A phenylalanine, set in a helix among lysines and glutamates, marks this site on an N-acetyltransferase from Litoribacter. The binder is a nanobody (VHH). Every structure and binding change described here comes from a computer's assessment of predicted interfaces, not from measurement.

Target sequence: MEAITFKRNLDQSNSSIVAVEQEKEVGRIEFSLQSSKLTINHTEVSPEKRGGELAKTLVFKTKELSEEKNIGIESNCPYAKKVLQKEKE

Starting nanobody: QVQLVETGGGLVQAGGSLRLSCAASGNISRIIRMGWYRQAPGKQRELVAAIYRGNILEYADSVQGRFTISRDNAKNAVYLQMNSLTPEDTAVYFCNAYRMIYAGGGGSVRYWGQGTQVTVSS

Here is the predicted structure of the unmutated complex.
């Protein structure tokens, strides 16, 4: 399996991180950035990547971005909300 | 607490290869990503390669096709095979582990090794 490249597109309310495999988009996570908060709006992976770890990894990459910017994170996307809640101590 | 120990750095001529190793110990069950960062003099630390749960691999554009990250779960170790080295790869390479904490009350924990020097001479 080829490596995946994650590309950030940061544009305030129209931001995304896109997963690319062999020059083809195989997943994306869409979010808005505000001064105090990152809000996830949509998480999607291609059919062949469903059931694996890619969608969860996209949520992780977005959480990492929120930590870099020292802002909070929340989600309107049910999948991402569930992922963020299930990583317990 | 997680401890990371890097080995395998050194001096190598351009075109050569090195293999870095990073052994993890301690409370490692919640680590979701391990990887390598590097920092050259006067530059910011940058991601080189990472391996996530589910064997999702990530590489910086500058090392794609030349470097390979792999993991040995039995030894709790990650490896970075570095081929076709150039002087631009000269840096201190740091092993990194990342654990995502429950969103309702936490952030994340990043663990860093002490770093290992890689020097590529022309």
């Amino acid at each position: 399996m080829e490596a995946i490249t994650f590309k950030r597109n940061l544009d305030q309310s129209n931001s995304s991180i896109v997963a690319v495999e062999q020059e083809k988009e195989v997943g994306r996570i869409e979010f808005s950035l505000q001064s105090s908060k990152l809000t996830i709006n949509h998480t999607e992976v291609s059919p062949e990547k469903r059931g694996g770890e890619l969608a969860k990894t996209l949520v992780f990459k977005t959480k990492e971005l929120s930590e870099e910017k020292n802002i909070g994170i929340e989600s309107n996307c049910p999948y991402a909300k569930k992922v963020l809640q299930k990583e317990k101590e | 607490q997680v401890q990371l120990v890097e080995t395998g750095g050194g001096l190598v001529q351009a075109g050569g290869s090195l293999r870095l190793s990073c052994a993890a110990s301690g409370n490692i069950s919640r680590i979701i990503r391990m990887g390598w960062y590097r920092q050259a003099p006067g530059k910011q630390r940058e991601l080189v390669a990472a391996i996530y749960r589910g064997n999702i691999l990530e590489y910086a554009d500058s090392v794609q096709g030349r470097f390979t990250i792999s993991r040995d779960n039995a030894k709790n170790a990650v490896y970075l095979q570095m081929n076709s080295l150039t002087p631009e790869d000269t840096a201190v390479y740091f092993c990194n582990a990342y654990r995502m904490i429950y969103a309702g009350g936490g952030g994340s924990v990043r663990y860093w090794g002490q770093g290992t020097q890689v020097t590529v001479s022309s």

Residues are numbered sequentially along each chain, not by an antibody scheme. At the start, the nanobody's CDR1 reaches that phenylalanine, target Phe60. CDR2 lies between the same helix and the target's N-terminal segment, while CDR3 extends toward target Glu67 and Glu87. Mutations are always in the nanobody, and each variant is compared with the reference, the best design so far.

## Variant 1: positions 57 and 59

What do L57F and Y59G, both in CDR2, do to the starting design?

Result: The modelled interface deteriorates sharply. In the reference, Leu57 and Tyr59 both rest on target Ala3, and Leu57 forms a backbone hydrogen bond with target Ile4. The variant cannot be placed confidently, so its contacts are unknown.

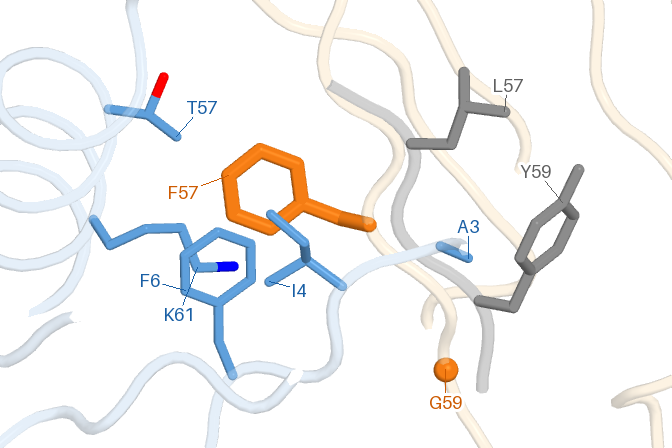
L57F and Y59G overlaid on the earlier pose, with old side chains gray, new ones orange, and target residues, including Ala3 and Ile4, blue. Throughout, dashed lines are the polar contacts of just the one model drawn; the text goes by what most predictions agree on, which may be fewer bonds.

## Variant 2: positions 52 and 102

How does Y52W in CDR2 fare with Y102G in CDR3?

Result: The pair is expected to enhance affinity and becomes the reference. Trp52 gives up tyrosine's hydrogen bond to target Lys61, but its larger ring covers target Phe60 as well as Thr57 and Lys61. Gly102 loses a backbone hydrogen bond to target Glu87 and most of tyrosine's packing, and binder Arg30 loses its salt bridge to target Glu89. Broader aromatic contact may outweigh these losses.

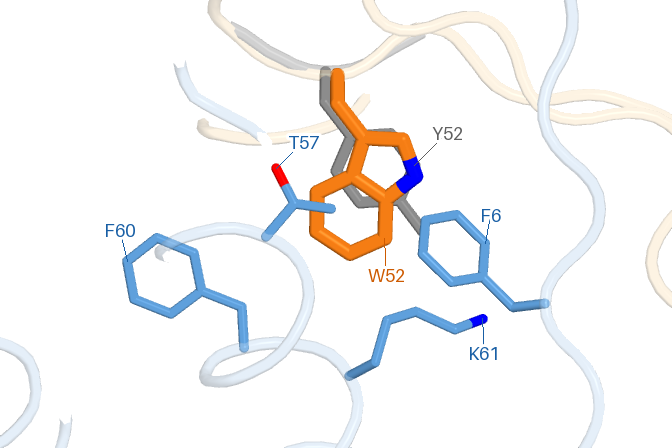
Y52W beside target Thr57, Phe60 and Lys61.

## Variant 3: positions 32 and 33

What follows from I32V and R33M in CDR1?

Result: The modelled interface improves, and both mutations are kept. Val32 touches target Phe60 as isoleucine did. Arg33 paired with target Glu64 but also sat near the positive target Lys61, whereas Met33 makes no lasting contact. Binder Trp52 now reaches target Glu64. Relief from charge repulsion may be worth more than the lost salt bridge.

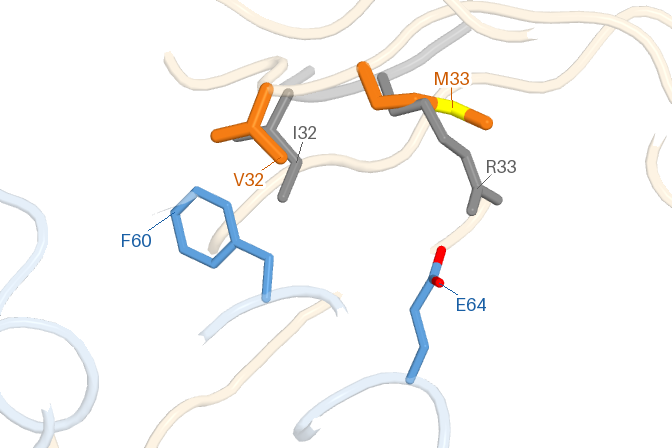
I32V and R33M with target Phe60 and Glu64.

## Variant 4: positions 57 and 99

What happens with L57T in CDR2 and R99Q in CDR3?

Result: Affinity is expected to rise, making this the new reference. Thr57 keeps the backbone bond to target Ile4 but drops leucine's contact with target Met1. Neither Arg99 nor Gln99 steadily touches the target, so the contacts do not explain the gain.

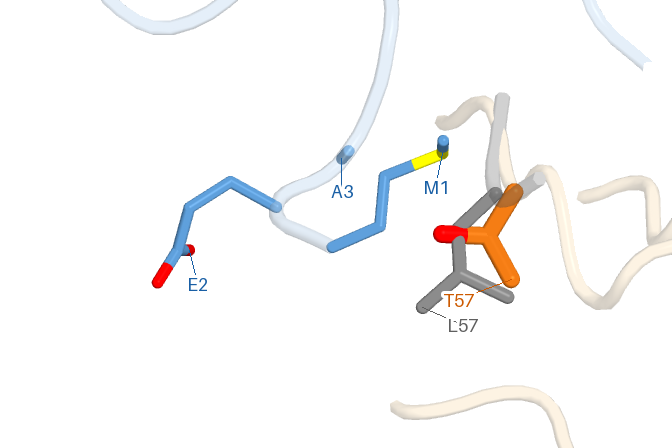
L57T near target Met1, Glu2 and Ala3.

## Variant 5: positions 52 and 57

How does CDR2 respond to W52R and T57W?

Result: The modelled interface deteriorates greatly. Arg52 gains a salt bridge with target Glu64, but leaves target Thr57 and Phe60 and puts positive charge beside target Lys61. Binder Arg53 likewise approaches target Lys56. Trp57 adds contact with target Ala3. Repulsion and lost aromatic packing are plausible costs.

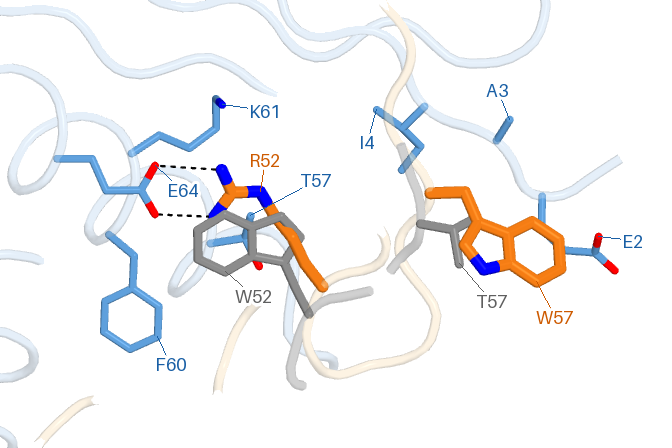
W52R and T57W with target Ala3, Phe60, Lys61 and Glu64.

## Variant 6: positions 57 and 102

What if T57W is paired with G102L in CDR3?

Result: A large loss of affinity is expected. Trp57 again meets target Ala3 and keeps its backbone bond, while Leu102 only grazes target Lys86 and Glu89. The nanobody shifts, and its Gly106 loses a hydrogen bond to target Lys63. Either larger side chain could be responsible.

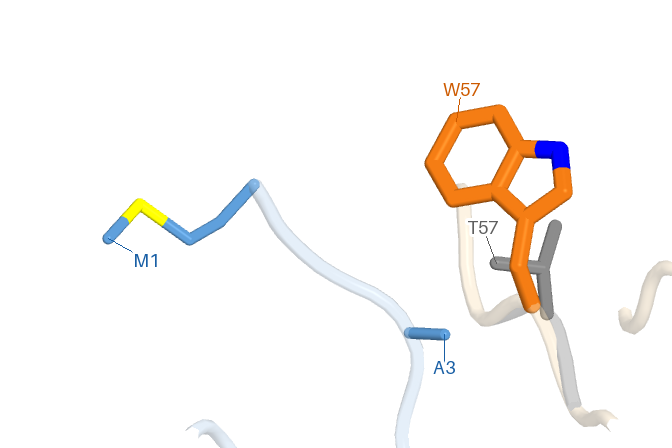
T57W beside target Met1 and Ala3.

## Variant 7: positions 32 and 57

Where do V32L in CDR1 and T57A in CDR2 lead?

Result: The modelled interface deteriorates. Leu32 still touches target Phe60. Ala57 adds contact with target Met1 and a backbone bond to target Glu2, and binder Tyr59 gains backbone bonds to target Ile4 and Thr5. These additions leave the decline unexplained: more contacts need not mean a better design.

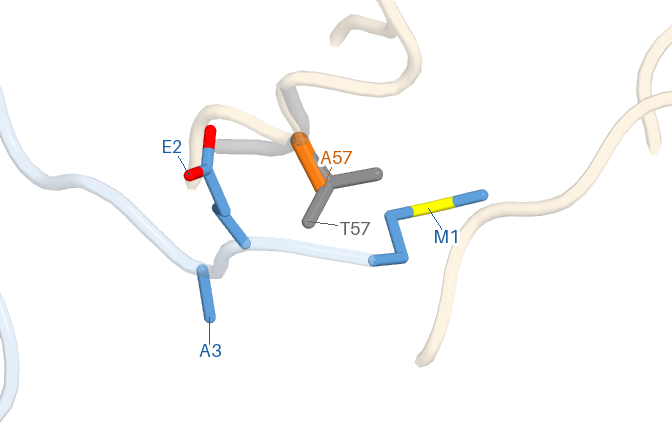
T57A with target Met1, Glu2 and Ala3.

## Variant 8: positions 53 and 58

What comes of removing two CDR2 charges with R53L and E58Q?

Result: The pair is expected to reduce affinity substantially. Leu53 lies against target Glu53, as arginine did. Gln58 stays on target Phe6, but glutamate's salt bridge to target Lys61 becomes a neutral hydrogen bond. Binder Arg30 also nears the like-charged target Lys86. Poorer charge matching is a likely explanation.

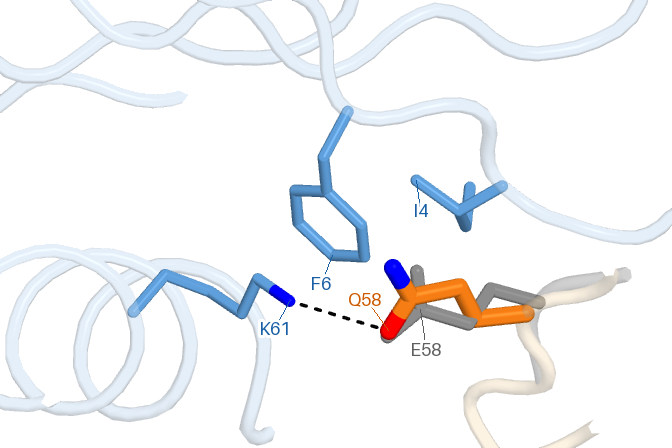
E58Q with target Ile4, Phe6 and Lys61.

## Variant 9: positions 52 and 59

How do W52L and Y59W fare in CDR2?

Result: The modelled interface deteriorates severely. No reliable binding position emerges. Leucine may be too small to replace Trp52 across the target helix, but exchanging Tyr59 for a bulkier ring beside target Ala3 could also contribute.

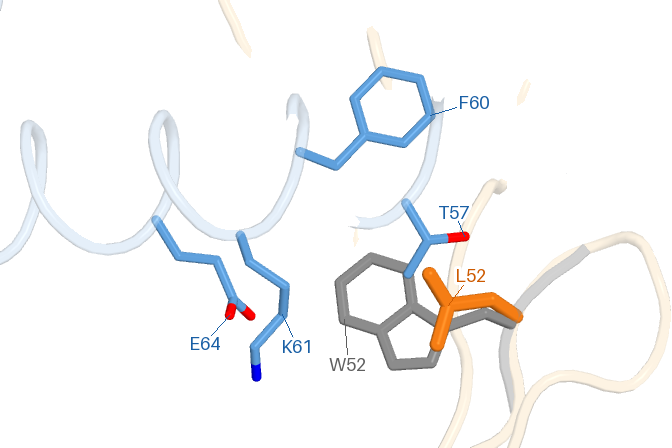
W52L overlaid on the earlier pose, near target Thr57, Phe60, Lys61 and Glu64.

## Variant 10: positions 58 and 103

What is the effect of E58M in CDR2 with A103Q in CDR3?

Result: Expected affinity falls steeply, and the nanobody's placement is uncertain. Methionine cannot reproduce the salt bridge from Glu58 to target Lys61, while Ala103 only brushed target Glu87 and Lys88. As in variant 8, the lost negative charge is a suspect, though it is never tested alone.

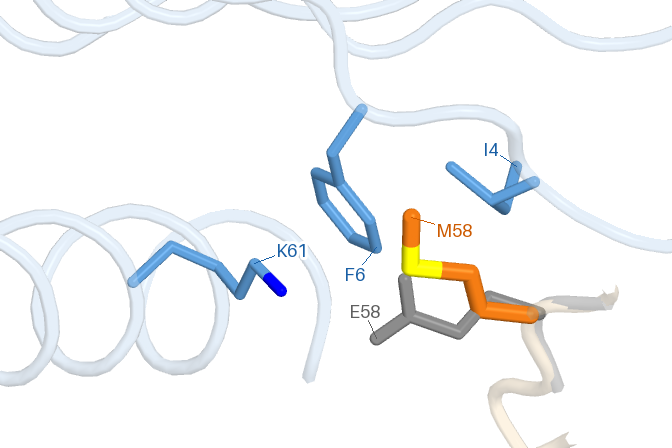
E58M overlaid on the earlier pose, near target Phe6 and Lys61.

## Variant 11: positions 32 and 102

What if V32I and G102Y restore two starting residues in CDR1 and CDR3?

Result: The modelled interface deteriorates markedly. Ile32 keeps the contact with target Phe60. Tyr102 does not recover its original bond to target Glu87 and merely skims target Gln85 and Lys86. Glycine may allow a loop shape that larger residues hinder.

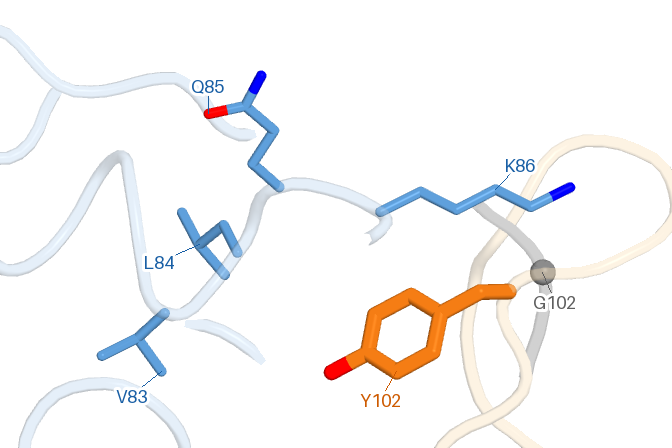
G102Y near target Gln85 and Lys86.

## Variant 12: positions 52 and 57

And if W52Y and T57L restore the starting CDR2?

Result: This is expected to reduce affinity greatly. Tyr52 regains its hydrogen bond to target Lys61 but no longer covers target Phe60 or Glu64, and binder Met100 also leaves Phe60. Leu57 retains the backbone bond. Covering the phenylalanine seems more valuable than tyrosine's hydrogen bond.

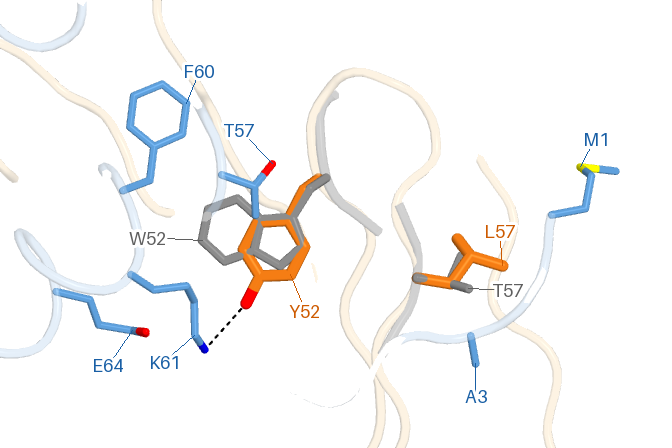
W52Y and T57L with target Ala3, Phe60, Lys61 and Glu64.

## Variant 13: positions 52 and 98

What do W52F in CDR2 and Y98M in CDR3 bring?

Result: The modelled interface deteriorates heavily. Phe52 reaches only target Thr57 and Lys61, missing Phe60 and Glu64. Met98 touches target Lys63, replacing tyrosine's packing on target Glu64 and Glu67 and its hydrogen bond to Glu67. Both losses could matter.

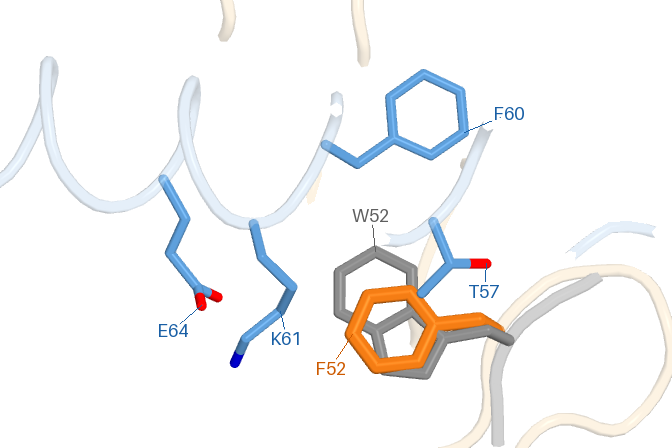
W52F beside target Thr57, Phe60, Lys61 and Glu64.

## Variant 14: positions 100 and 108

How does CDR3 take M100Q and S108K?

Result: Much lower affinity is expected. Met100 spanned target Phe60, Lys63 and Glu87, but the more polar Gln100 touches only Phe60. Lys108 loses serine's hydrogen bond to target Glu67 and forms no salt bridge in exchange. Binder Tyr98 also loses its hold on target Glu64 and Glu67, suggesting that these CDR3 contacts support one another.

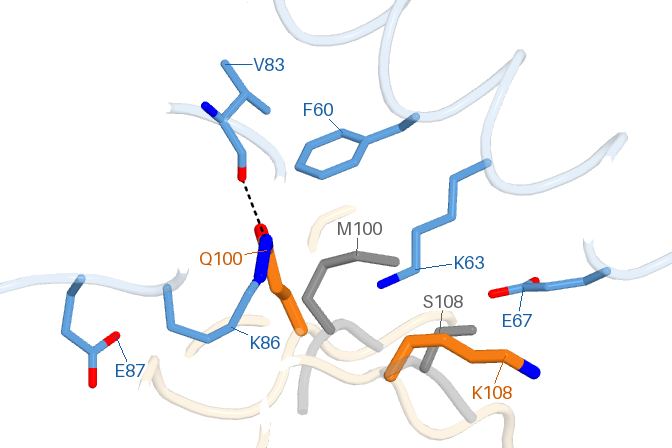
M100Q and S108K with target Phe60, Lys63, Glu67 and Glu87.

## Variant 15: positions 55 and 98

What happens with N55S in CDR2 and Y98W in CDR3?

Result: The modelled interface deteriorates. Ser55, like asparagine, hardly meets target Met1. Trp98 spreads onto target Phe60 and Lys63 but loses the hydrogen bond to target Glu67, while binder Trp52 loses contact with target Glu64. Extra surface apparently does not replace a well-placed hydroxyl.

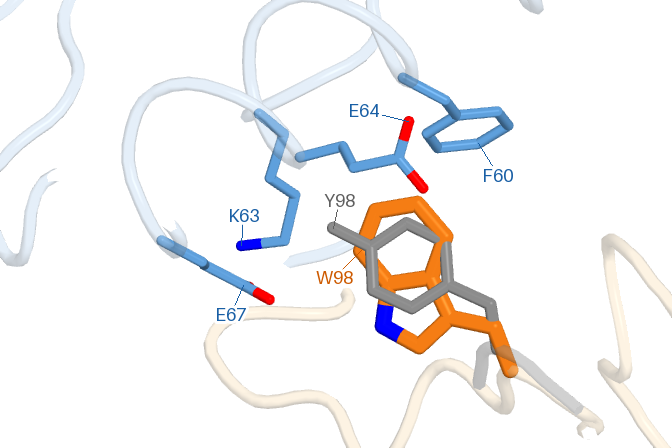
Y98W with target Phe60, Lys63, Glu64 and Glu67.

## Variant 16: positions 57 and 98

What follows from T57V in CDR2 and Y98S in CDR3?

Result: The pair is expected to reduce affinity sharply. Val57, similar in shape to threonine, keeps the backbone bond and touches target Ala3. Ser98 has a hydroxyl but makes no lasting contact, probably because it is too short to reach target Glu67.

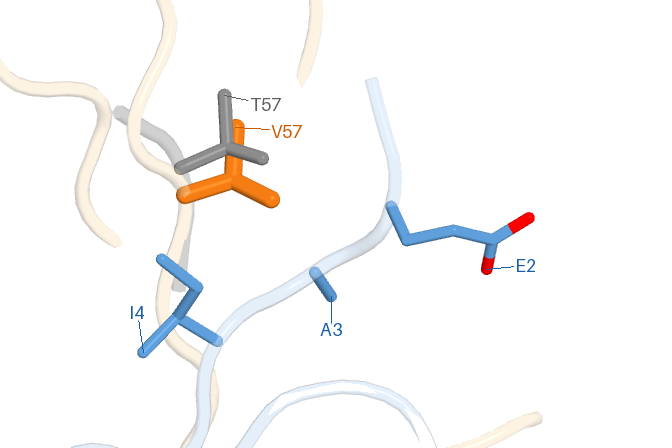
T57V near target Glu2, Ala3 and Ile4.

## Variant 17: positions 54 and 103

How do G54P in CDR2 and A103V in CDR3 fare?

Result: The modelled interface deteriorates considerably. Pro54 sits more closely against target Glu53 than glycine did, and Val103 just brushes target Lys88. Binder Asp61 gains a salt bridge to target Lys7, while binder Tyr98 leaves target Glu64. These changes explain little, although proline may constrain the loop.

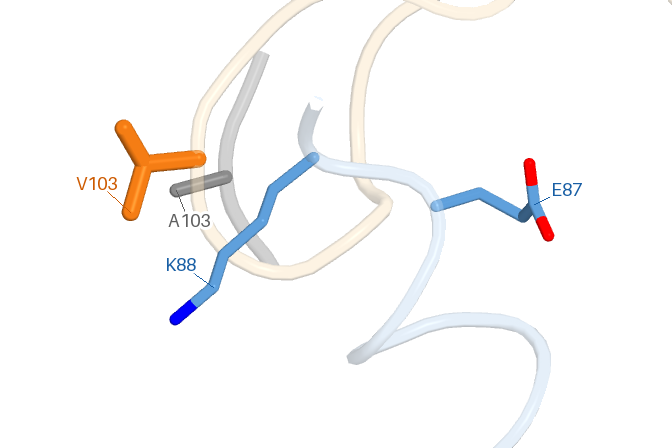
A103V beside target Glu87 and Lys88.

## Variant 18: positions 54 and 107

What comes of G54S in CDR2 and G107P in CDR3?

Result: Expected affinity drops greatly, with no dependable model of the complex. The two glycines made only slight contact, with target Glu53 and Lys63 respectively. Their value may lie in backbone angles that other residues adopt less readily.

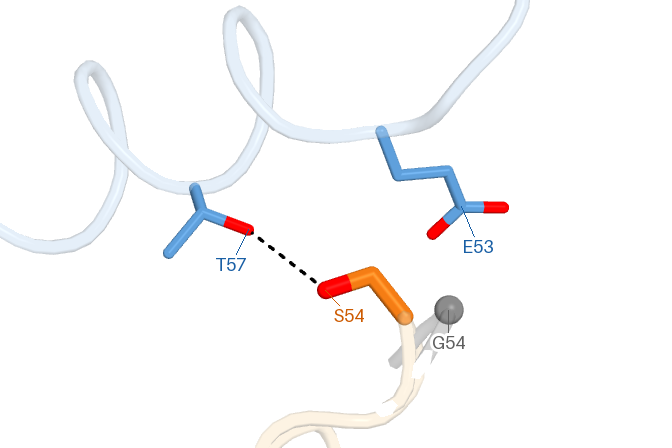
G54S overlaid on the earlier pose, near target Glu53 and Thr57.

## The final design

The best design is variant 4, carrying I32V, R33M, Y52W, L57T, R99Q and Y102G. Its modelled interface is far better than the starting one and is predicted with moderate confidence.

Final nanobody: QVQLVETGGGLVQAGGSLRLSCAASGNISRIVMMGWYRQAPGKQRELVAAIWRGNITEYADSVQGRFTISRDNAKNAVYLQMNSLTPEDTAVYFCNAYQMIGAGGGGSVRYWGQGTQVTVSS

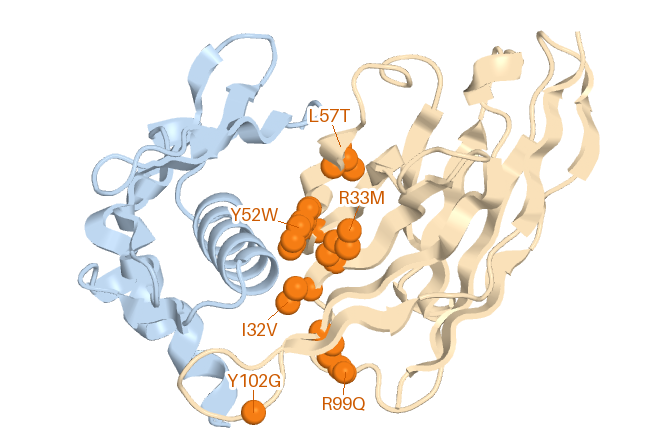
The final complex, with the target pale blue, the nanobody pale orange, and side chains that differ from the start as orange spheres.

## What the target wants

Because mutations came in pairs, individual preferences are inferences. The predictions favor covering target Phe60 with hydrophobic side chains: the nanobody's Val32, Met100 and especially Trp52, whose broad ring spans target Thr57, Phe60, Lys61 and Glu64.

Around this patch, they favor matched polar partners. A negative Glu58 meets target Lys61, Arg110 pairs with target Glu64, and the hydroxyls of Tyr98 and Ser108 bond to target Glu67. At the target's N-terminal segment, binder Ile56 and Tyr59 supply packing, and position 57 supplies a backbone bond to target Ile4. Threonine is preferred there, for reasons the contacts leave unclear.

The predictions disfavor positive charge near target Lys61, smaller side chains at binder position 52, bulky aromatics at 57, and replacement of the loop glycines at 54, 102 and 107.